Biochemist: What is the starting design, and how does it sit on its target?

Structural biologist: It is an antibody Fv against a DUF4258 domain-containing protein from unclassified Bacteroidota. All structures and binding changes here are computed, with none confirmed by measurement.

Biochemist: The target sequence is MSYQLSEHAQTMINEREIKITWLENTLYHPDKSYKETDNTFHYIKQIKENNNKFLRVIINKDVNPQKIITVFFDRRLK

The starting antibody is VH: EVQLVESGGVLVKPGGSLKLSCAASGFTFSDNVMSWVRQTPEKRLEWVATISISGKFKYYTDDVKGRFTVSRDNARNNLFLQMSHLRSEDTGIYYCSRDSDDTDFDFWGRGTTLTVSS VL: DIQMTQSPTSLSVSVGETVTITCRISENVSPHLAWYQQKEGKSPQLLVYAASILEDGVPSRFSGSGSGTQYSLKINSLQSEDFGNYYCQHFYSNRYTFGGGTKVEIK

The predicted pose of the binder on its target:
């Protein structure tokens, strides 16, 4: 499935030095995924290579190609 | 215990240059994005600069671009802000901050005061 | 550019009262909103991140809420140690933006 990165998501990738393989593994092979009440979709995966932190990818599916709103390591998850 | 200790703030004339330093301890500095945030005399908080974990990417607020350079020494746990062409508007308390994974500032140093005045 | 408006600019309140501070963002662009407390003579401290999550060690009388373009920080039954300045902060694209601050002071 194709996707586009928002300017914000690209900045998060750069600042946090998030590997594209981590992002794509989270999108295509998530540990957990769900739809939020704001109609965004959340994809979550633990990234062993980065201290077992949990990567969250948030997607707007109301546009084509679907747009990654943000990506970050979510420190609420253990 | 997490600590961030800023130093180097002094009185400087307009047009001058100055380098601020921040010594970090109590956490893995090289795993963390770091930022500089300043507080004006009017108590406004203003983001200044952010540097990525390895130092590969650097971001600045618009009014300091071309004048300020953020850098880091991961081997010595130091963050730096090199400033030039200082203006009176740069006066404030400069905080070194740990920029968390979800883009909040979860730890702040004690600050170092820069005064730019004739 | 993202515009951020924090209100009120100041509050004069008594211990035991409930305080609500609001932060309005010009666009609904990301979930990255935080609240900070700064006591007199101290550096800012994180209270709330991700709009609604309390930082470890923050008393439960603090709560954050909101989504989209409007967010609030609530202090239930305000204590004497809660007087100070409060700031919201948002990150979008390559910019961190702070609200103008709210001074909470004793009546």
């Amino acid at each position: 499935m194709s996707y586009q990165l928002s300017e914000h998501a690209q900045t998060m990738i750069n600042e946090r030095e998030i590997k594209i393989t981590w992002l794509e593994n989270t999108l295509y092979h998530p540990d957990k995924s769900y739809k939020e009440t704001d109609n965004t979709f959340h994809y979550i995966k633990q990234i062993k290579e980065n201290n077992n932190k949990f990567l969250r990818v948030i997607i707007n599916k109301d546009v084509n190609p679907q747009k990654i709103i943000t990506v970050f390591f979510d420190r609420r998850l253990k | 215990e997490v600590q961030l200790v800023e130093s180097g703030g002094v009185l400087v004339k307009p047009g001058g240059s100055l380098k601020l330093s921040c010594a970090a301890s109590g956490f893995t500095f090289s795993d963390n994005v770091m930022s500089w945030v300043r507080q004006t005399p009017e108590k406004r908080l203003e983001w200044v600069a952010t540097i990525s974990i390895s130092g590969k990417f650097k971001y600045y607020t618009d009014d300091v671009k071309g004048r300020f350079t953020v850098s880091r020494d991961n081997a010595r746990n130091n963050l730096f802000l090199q400033m030039s062409h200082l203006r009176s508007e740069d006066t404030g308390i400069y905080y070194c901050s740990r920029d968390s994974d979800d883009t909040d500032f979860d730890f702040w140093g004690r600050g170092t005061t820069l005064t730019v005045s004739s | 550019d993202i515009q951020m408006t924090q209100s009120p600019t100041s509050l004069s309140v008594s211990v035991g009262e409930t305080v609500t501070i609001t932060c309005r963002i010009s666009e609904n662009v990301s979930p990255h909103l935080a609240w900070y407390q700064q006591k007199e003579g101290k550096s800012p401290q994180l209270l709330v991140y991700a709009a609604s999550i309390l930082e470890d060690g923050v008393p439960s009388r603090f709560s954050g809420s909101g989504s989209g373009t409007q967010y609030s920080l609530k202090i239930n039954s305000l204590q004497s140690e809660d007087f100070g300045n409060y700031y919201c902060q948002h990150f979008y694209s390559n910019r961190y933006t702070f609200g103008g601050g709210t001074k909470v002071e004793i009546k």

Structural biologist: Numbering runs sequentially along each chain. HC and LC mark the antibody's heavy and light chains, and residues without a prefix are the target's. CDR-H2 and CDR-L3 meet the helix carrying H8, M12, E15 and R16, with CDR-H2 also reaching the adjoining loop at E17. The acidic CDR-H3 forms salt bridges with R16, K53 and R75.

Biochemist: If HC D99S is made, does binding suffer?

Structural biologist: No, it is predicted to hold steady. In CDR-H3, serine gives up the salt bridge and backbone hydrogen bond to R16, but also removes a negative charge near E15, while HC D101 gains a backbone hydrogen bond to R16. These effects may cancel. The starting design stays.

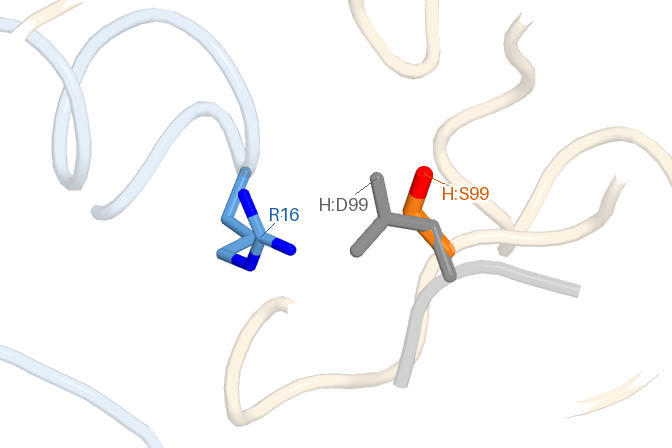
HC D99S beside target R16, with the old side chain gray, the new one orange and the target blue. In every panel, a dashed line is a polar contact in that particular model; only those that persist from model to model count as bonds in the text.

Biochemist: Does HC F57L with HC Y59F keep, gain or lose binding?

Structural biologist: It is likely to lose binding. These CDR-H2 positions still lie against N14 and E15 respectively, though HC S52 loses its packing on E15. Losing a ring or a hydroxyl could matter on this polar surface, but the two swaps cannot be separated.

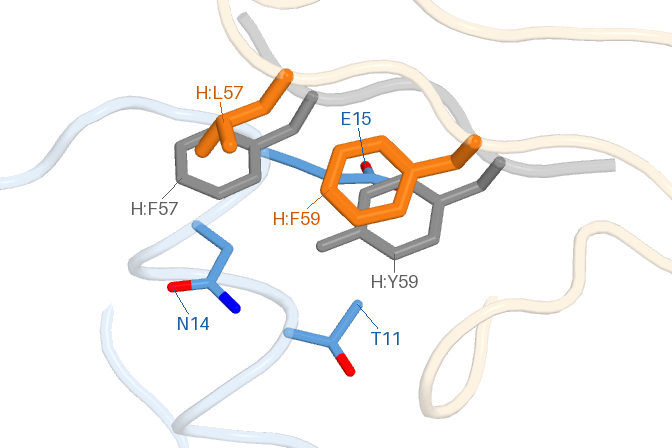
HC F57L and HC Y59F with target T11, N14 and E15.

Biochemist: Is HC D102E neutral for binding?

Structural biologist: No, it is predicted to be beneficial. The CDR-H3 aspartate already packs on F72 and forms a salt bridge with R75. Glutamate keeps both, adds packing on D74 and R75, and hydrogen-bonds to the R75 backbone; HC S100 also gains a hydrogen bond to R75. The extra methylene probably lets the acid settle against this loop, despite the like charge of D74. This becomes the best design so far.

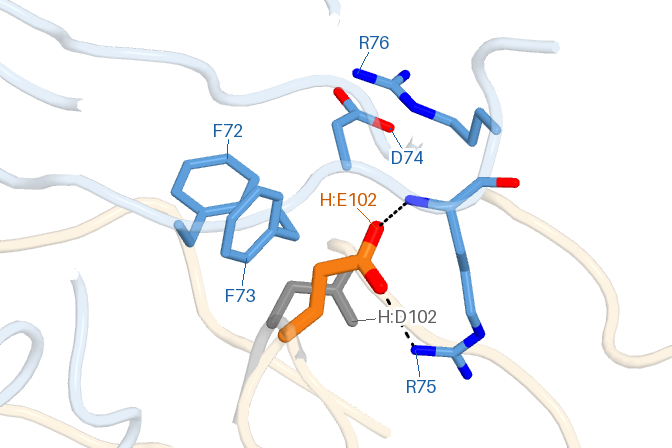
HC D102E with target F72, D74 and R75.

Biochemist: If we add LC Y49T and LC S93K, does binding suffer?

Structural biologist: Yes, in the prediction. The CDR-L3 lysine gains a salt bridge to E7, but framework position LC 49 loses its packing on R75. HC E102 and HC S100 also lose their salt bridge and hydrogen bond to R75, although HC D106 picks up a salt bridge there. Disturbing that arginine's surroundings may outweigh the gains.

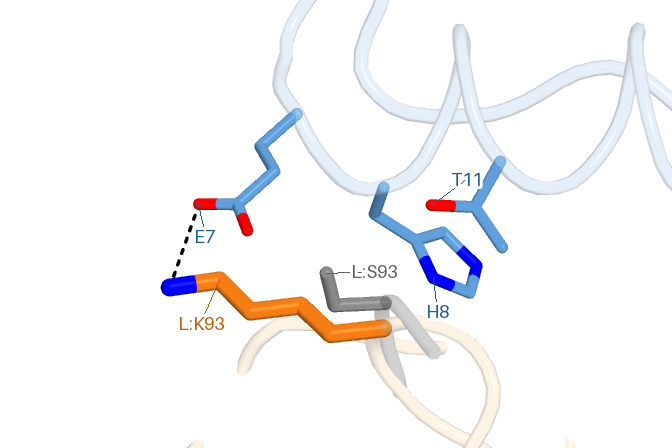
LC S93K with target E7, H8 and T11.

Biochemist: What is expected of HC G55L: a gain, a loss or neither?

Structural biologist: Binding is likely to be kept. Glycine and leucine alike only graze E17 from CDR-H2, so the added bulk apparently finds little to hold. Contacts shift elsewhere without net benefit, and the swap is not carried forward.

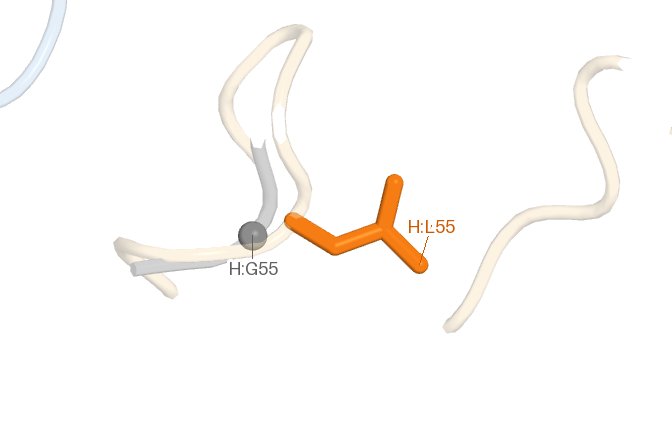
HC G55L, with no target residue close enough to be drawn.

Biochemist: Is HC S52E with LC E55W a neutral change?

Structural biologist: No, it is predicted to be severely detrimental, and no reliable bound arrangement emerges. HC S52 normally packs on E15 and E17 and hydrogen-bonds to E17, so glutamate there would plausibly be repelled. Tryptophan in CDR-L2 cannot replace the salt bridge from LC E55 to R75. Either swap, or both, could be responsible.

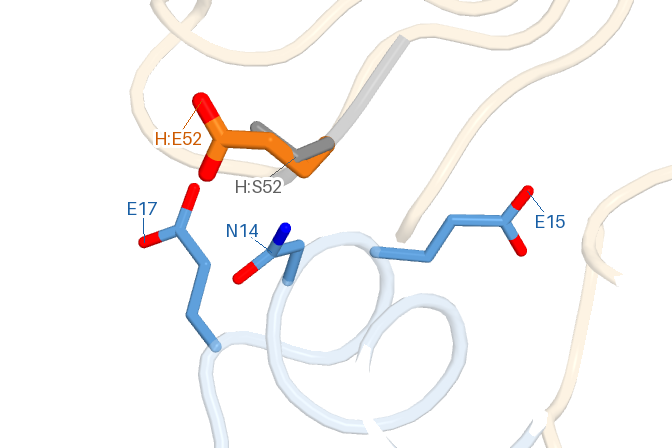
HC S52E laid onto the earlier design's pose, with target N14, E15 and E17.

Biochemist: Would binding suffer with HC S100Y and LC E55Q?

Structural biologist: Yes, it is expected to. Tyrosine keeps the backbone hydrogen bond to R16 but trades serine's hydrogen bond to R75 for packing. The uncharged glutamine loses its salt bridge to R75, as does HC E102. That arginine seems to prefer acidic and hydrogen-bonding partners.

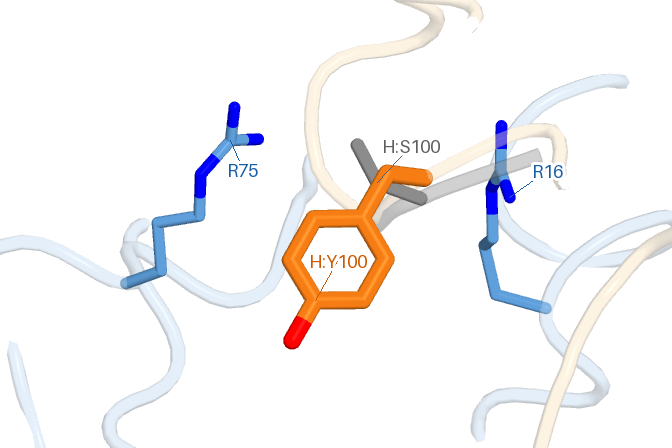
HC S100Y with target R16 and R75.

Biochemist: Do HC I53L and LC Y92F together keep, gain or lose binding?

Structural biologist: They are likely to gain it. In CDR-H2, leucine retains the backbone hydrogen bond to E17 and adds packing on R16 and E17, perhaps because branching farther from the backbone suits their aliphatic stems. In CDR-L3, phenylalanine rests on H8 as tyrosine does. Neither swap can be credited alone. Both join HC D102E in the best design so far.

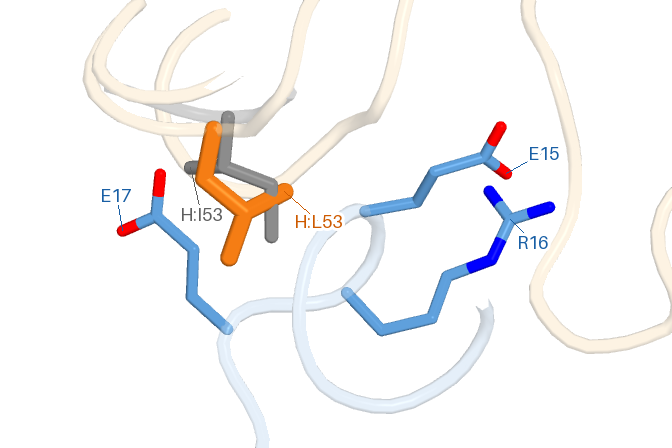
HC I53L with target E15, R16 and E17.

Biochemist: Are HC F57A and LC F91N neutral as a pair?

Structural biologist: No, predicted binding falls sharply. Alanine hardly reaches N14, where phenylalanine packs. In CDR-L3, LC F91 spans H8, M12 and E15, whereas asparagine keeps only H8. Removing both rings probably leaves too much of the helix uncovered.

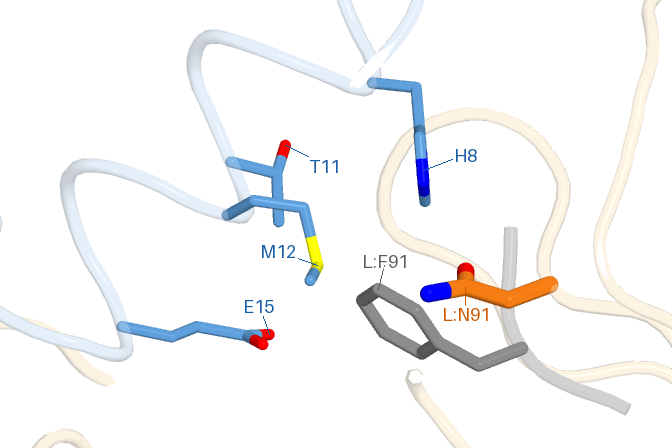
LC F91N with target H8, T11, M12 and E15.

Biochemist: If LC N94T is made, does binding suffer?

Structural biologist: No, it holds steady in the model. Threonine packs on T11, which the CDR-L3 asparagine only brushes, and LC S93 gains a hydrogen bond to E7. These additions appear too minor to matter, so the best design so far stands.

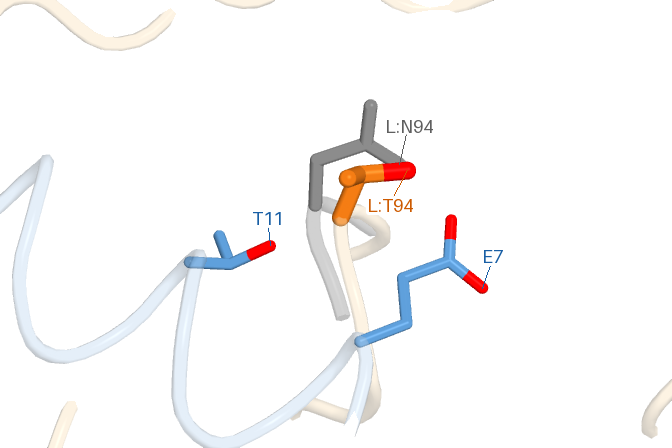
LC N94T with target E7 and T11.

Biochemist: Where does HC D101S with LC F91I leave binding?

Structural biologist: Likely about where it is. Serine loses the salt bridge to K53 but still packs on F73, gaining a hydrogen bond to its backbone and a backbone hydrogen bond to R16. Isoleucine keeps only H8, and LC F92 slips off that histidine, while HC V33, HC T50 and HC L53 gain contacts with E15, possibly compensating. So losing the LC F91 ring's reach need not be costly. Neither swap is kept.

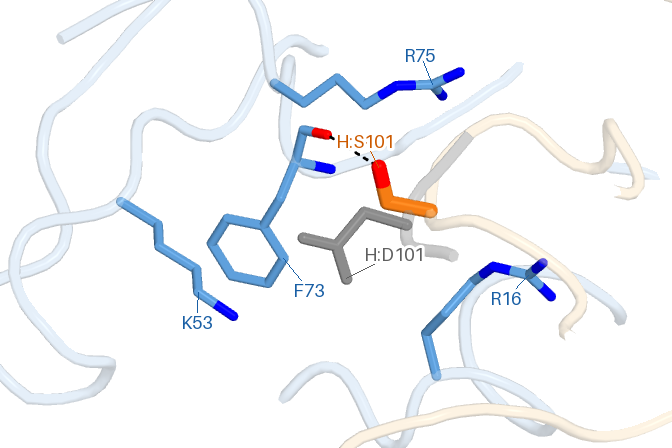
HC D101S with target R16, K53, F73 and R75.

Biochemist: Is HC S54Y neutral?

Structural biologist: No, it is computed to be detrimental. This CDR-H2 serine holds E17 through side-chain and backbone hydrogen bonds, and tyrosine makes neither. HC S52 also stops packing on E17, and HC L53 on R16. The ring is probably too large to preserve this close fit.

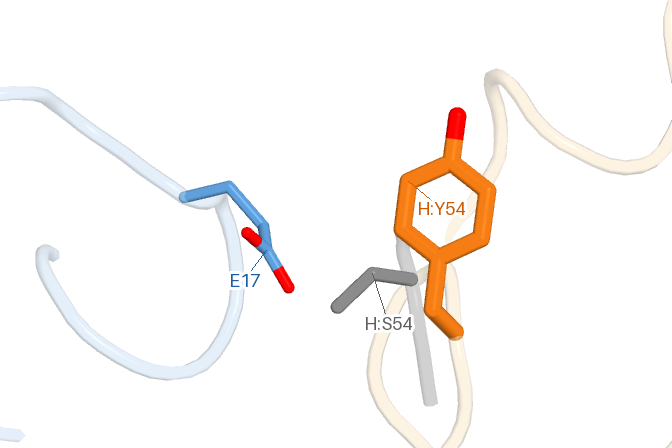
HC S54Y with target E17.

Biochemist: If HC D99P and HC D101E are made, does binding suffer?

Structural biologist: Yes, the predicted loss is large. Glutamate retains the K53 salt bridge and F73 packing, while proline loses the salt bridge and backbone hydrogen bond to R16. Serine at HC 99 loses those without penalty, so they hardly explain the result. Proline may constrain CDR-H3 unfavorably, though the longer acid could also contribute.

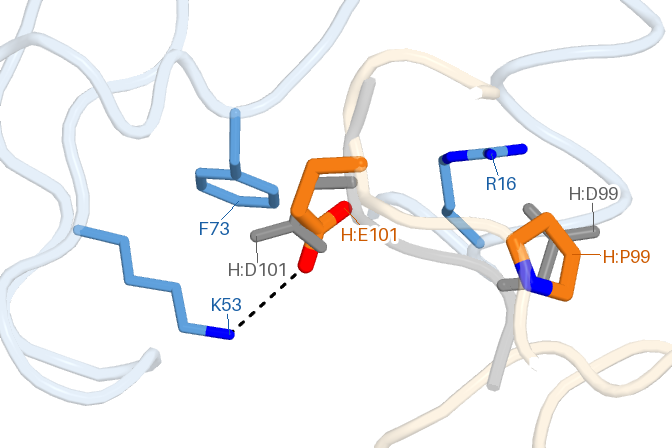
HC D99P and HC D101E with target R16, K53 and F73.

Biochemist: Is HC L53F expected to keep, gain or lose binding?

Structural biologist: It is likely to lose it. Phenylalanine preserves leucine's packing on R16 and E17 and the backbone hydrogen bond to E17, so the contacts offer no explanation. A rigid ring may simply fit less comfortably.

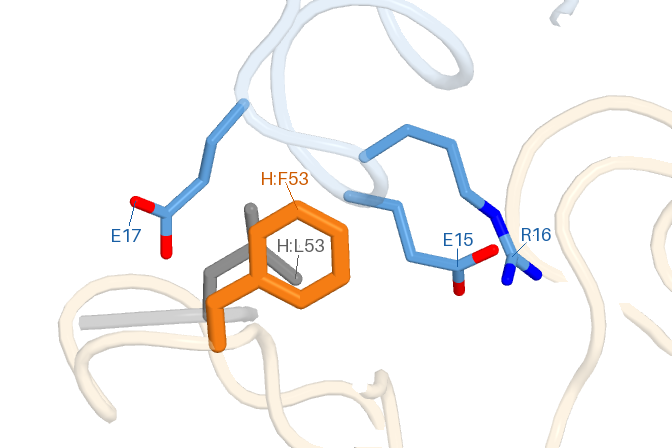
HC L53F with target E15, R16 and E17.

Biochemist: Is HC L53M with LC Y49I neutral?

Structural biologist: No, the prediction is detrimental. Methionine still packs on R16 and E17 but loses the backbone hydrogen bond to E17. Isoleucine at LC 49 touches R76 instead of R75, which threonine there also fails to hold. Either loss could contribute.

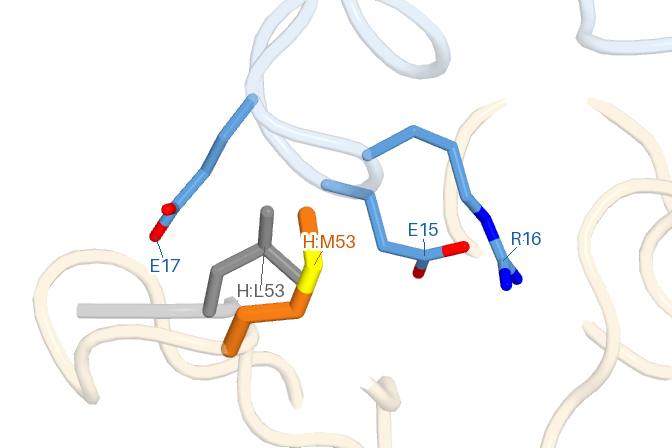
HC L53M with target E15, R16 and E17.

Biochemist: Which design is best overall?

Structural biologist: The one combining HC D102E, HC I53L and LC Y92F. It is predicted to bind better than the start, with a confidently modelled interface.

Its sequence is VH: EVQLVESGGVLVKPGGSLKLSCAASGFTFSDNVMSWVRQTPEKRLEWVATISLSGKFKYYTDDVKGRFTVSRDNARNNLFLQMSHLRSEDTGIYYCSRDSDETDFDFWGRGTTLTVSS VL: DIQMTQSPTSLSVSVGETVTITCRISENVSPHLAWYQQKEGKSPQLLVYAASILEDGVPSRFSGSGSGTQYSLKINSLQSEDFGNYYCQHFFSNRYTFGGGTKVEIK

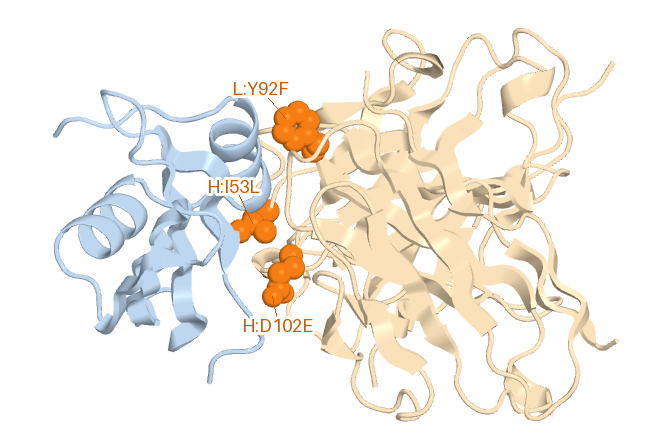
The final complex, with the target pale blue, the antibody pale orange and side chains differing from the start as orange spheres.

Biochemist: What does this target want from a binder?

Structural biologist: Around R75, the predictions favor acidic partners, with glutamate at HC 102 supported by HC D104 and LC E55, plus hydrogen bonding from HC S100 and packing from LC Y49. At R16 and E17, they favor leucine at HC 53 between small serines at HC 52 and HC 54. Along the helix, they favor keeping the aromatics HC F57, HC Y59, LC F91 and LC F92, although that evidence comes from paired swaps and LC 91 can accept isoleucine alongside HC D101S.

They disfavor tyrosine at HC 54 and phenylalanine at HC 53. Less certainly, they argue against an acid at HC 52, proline at HC 99, stripping rings from the helix face and removing the partners of R75.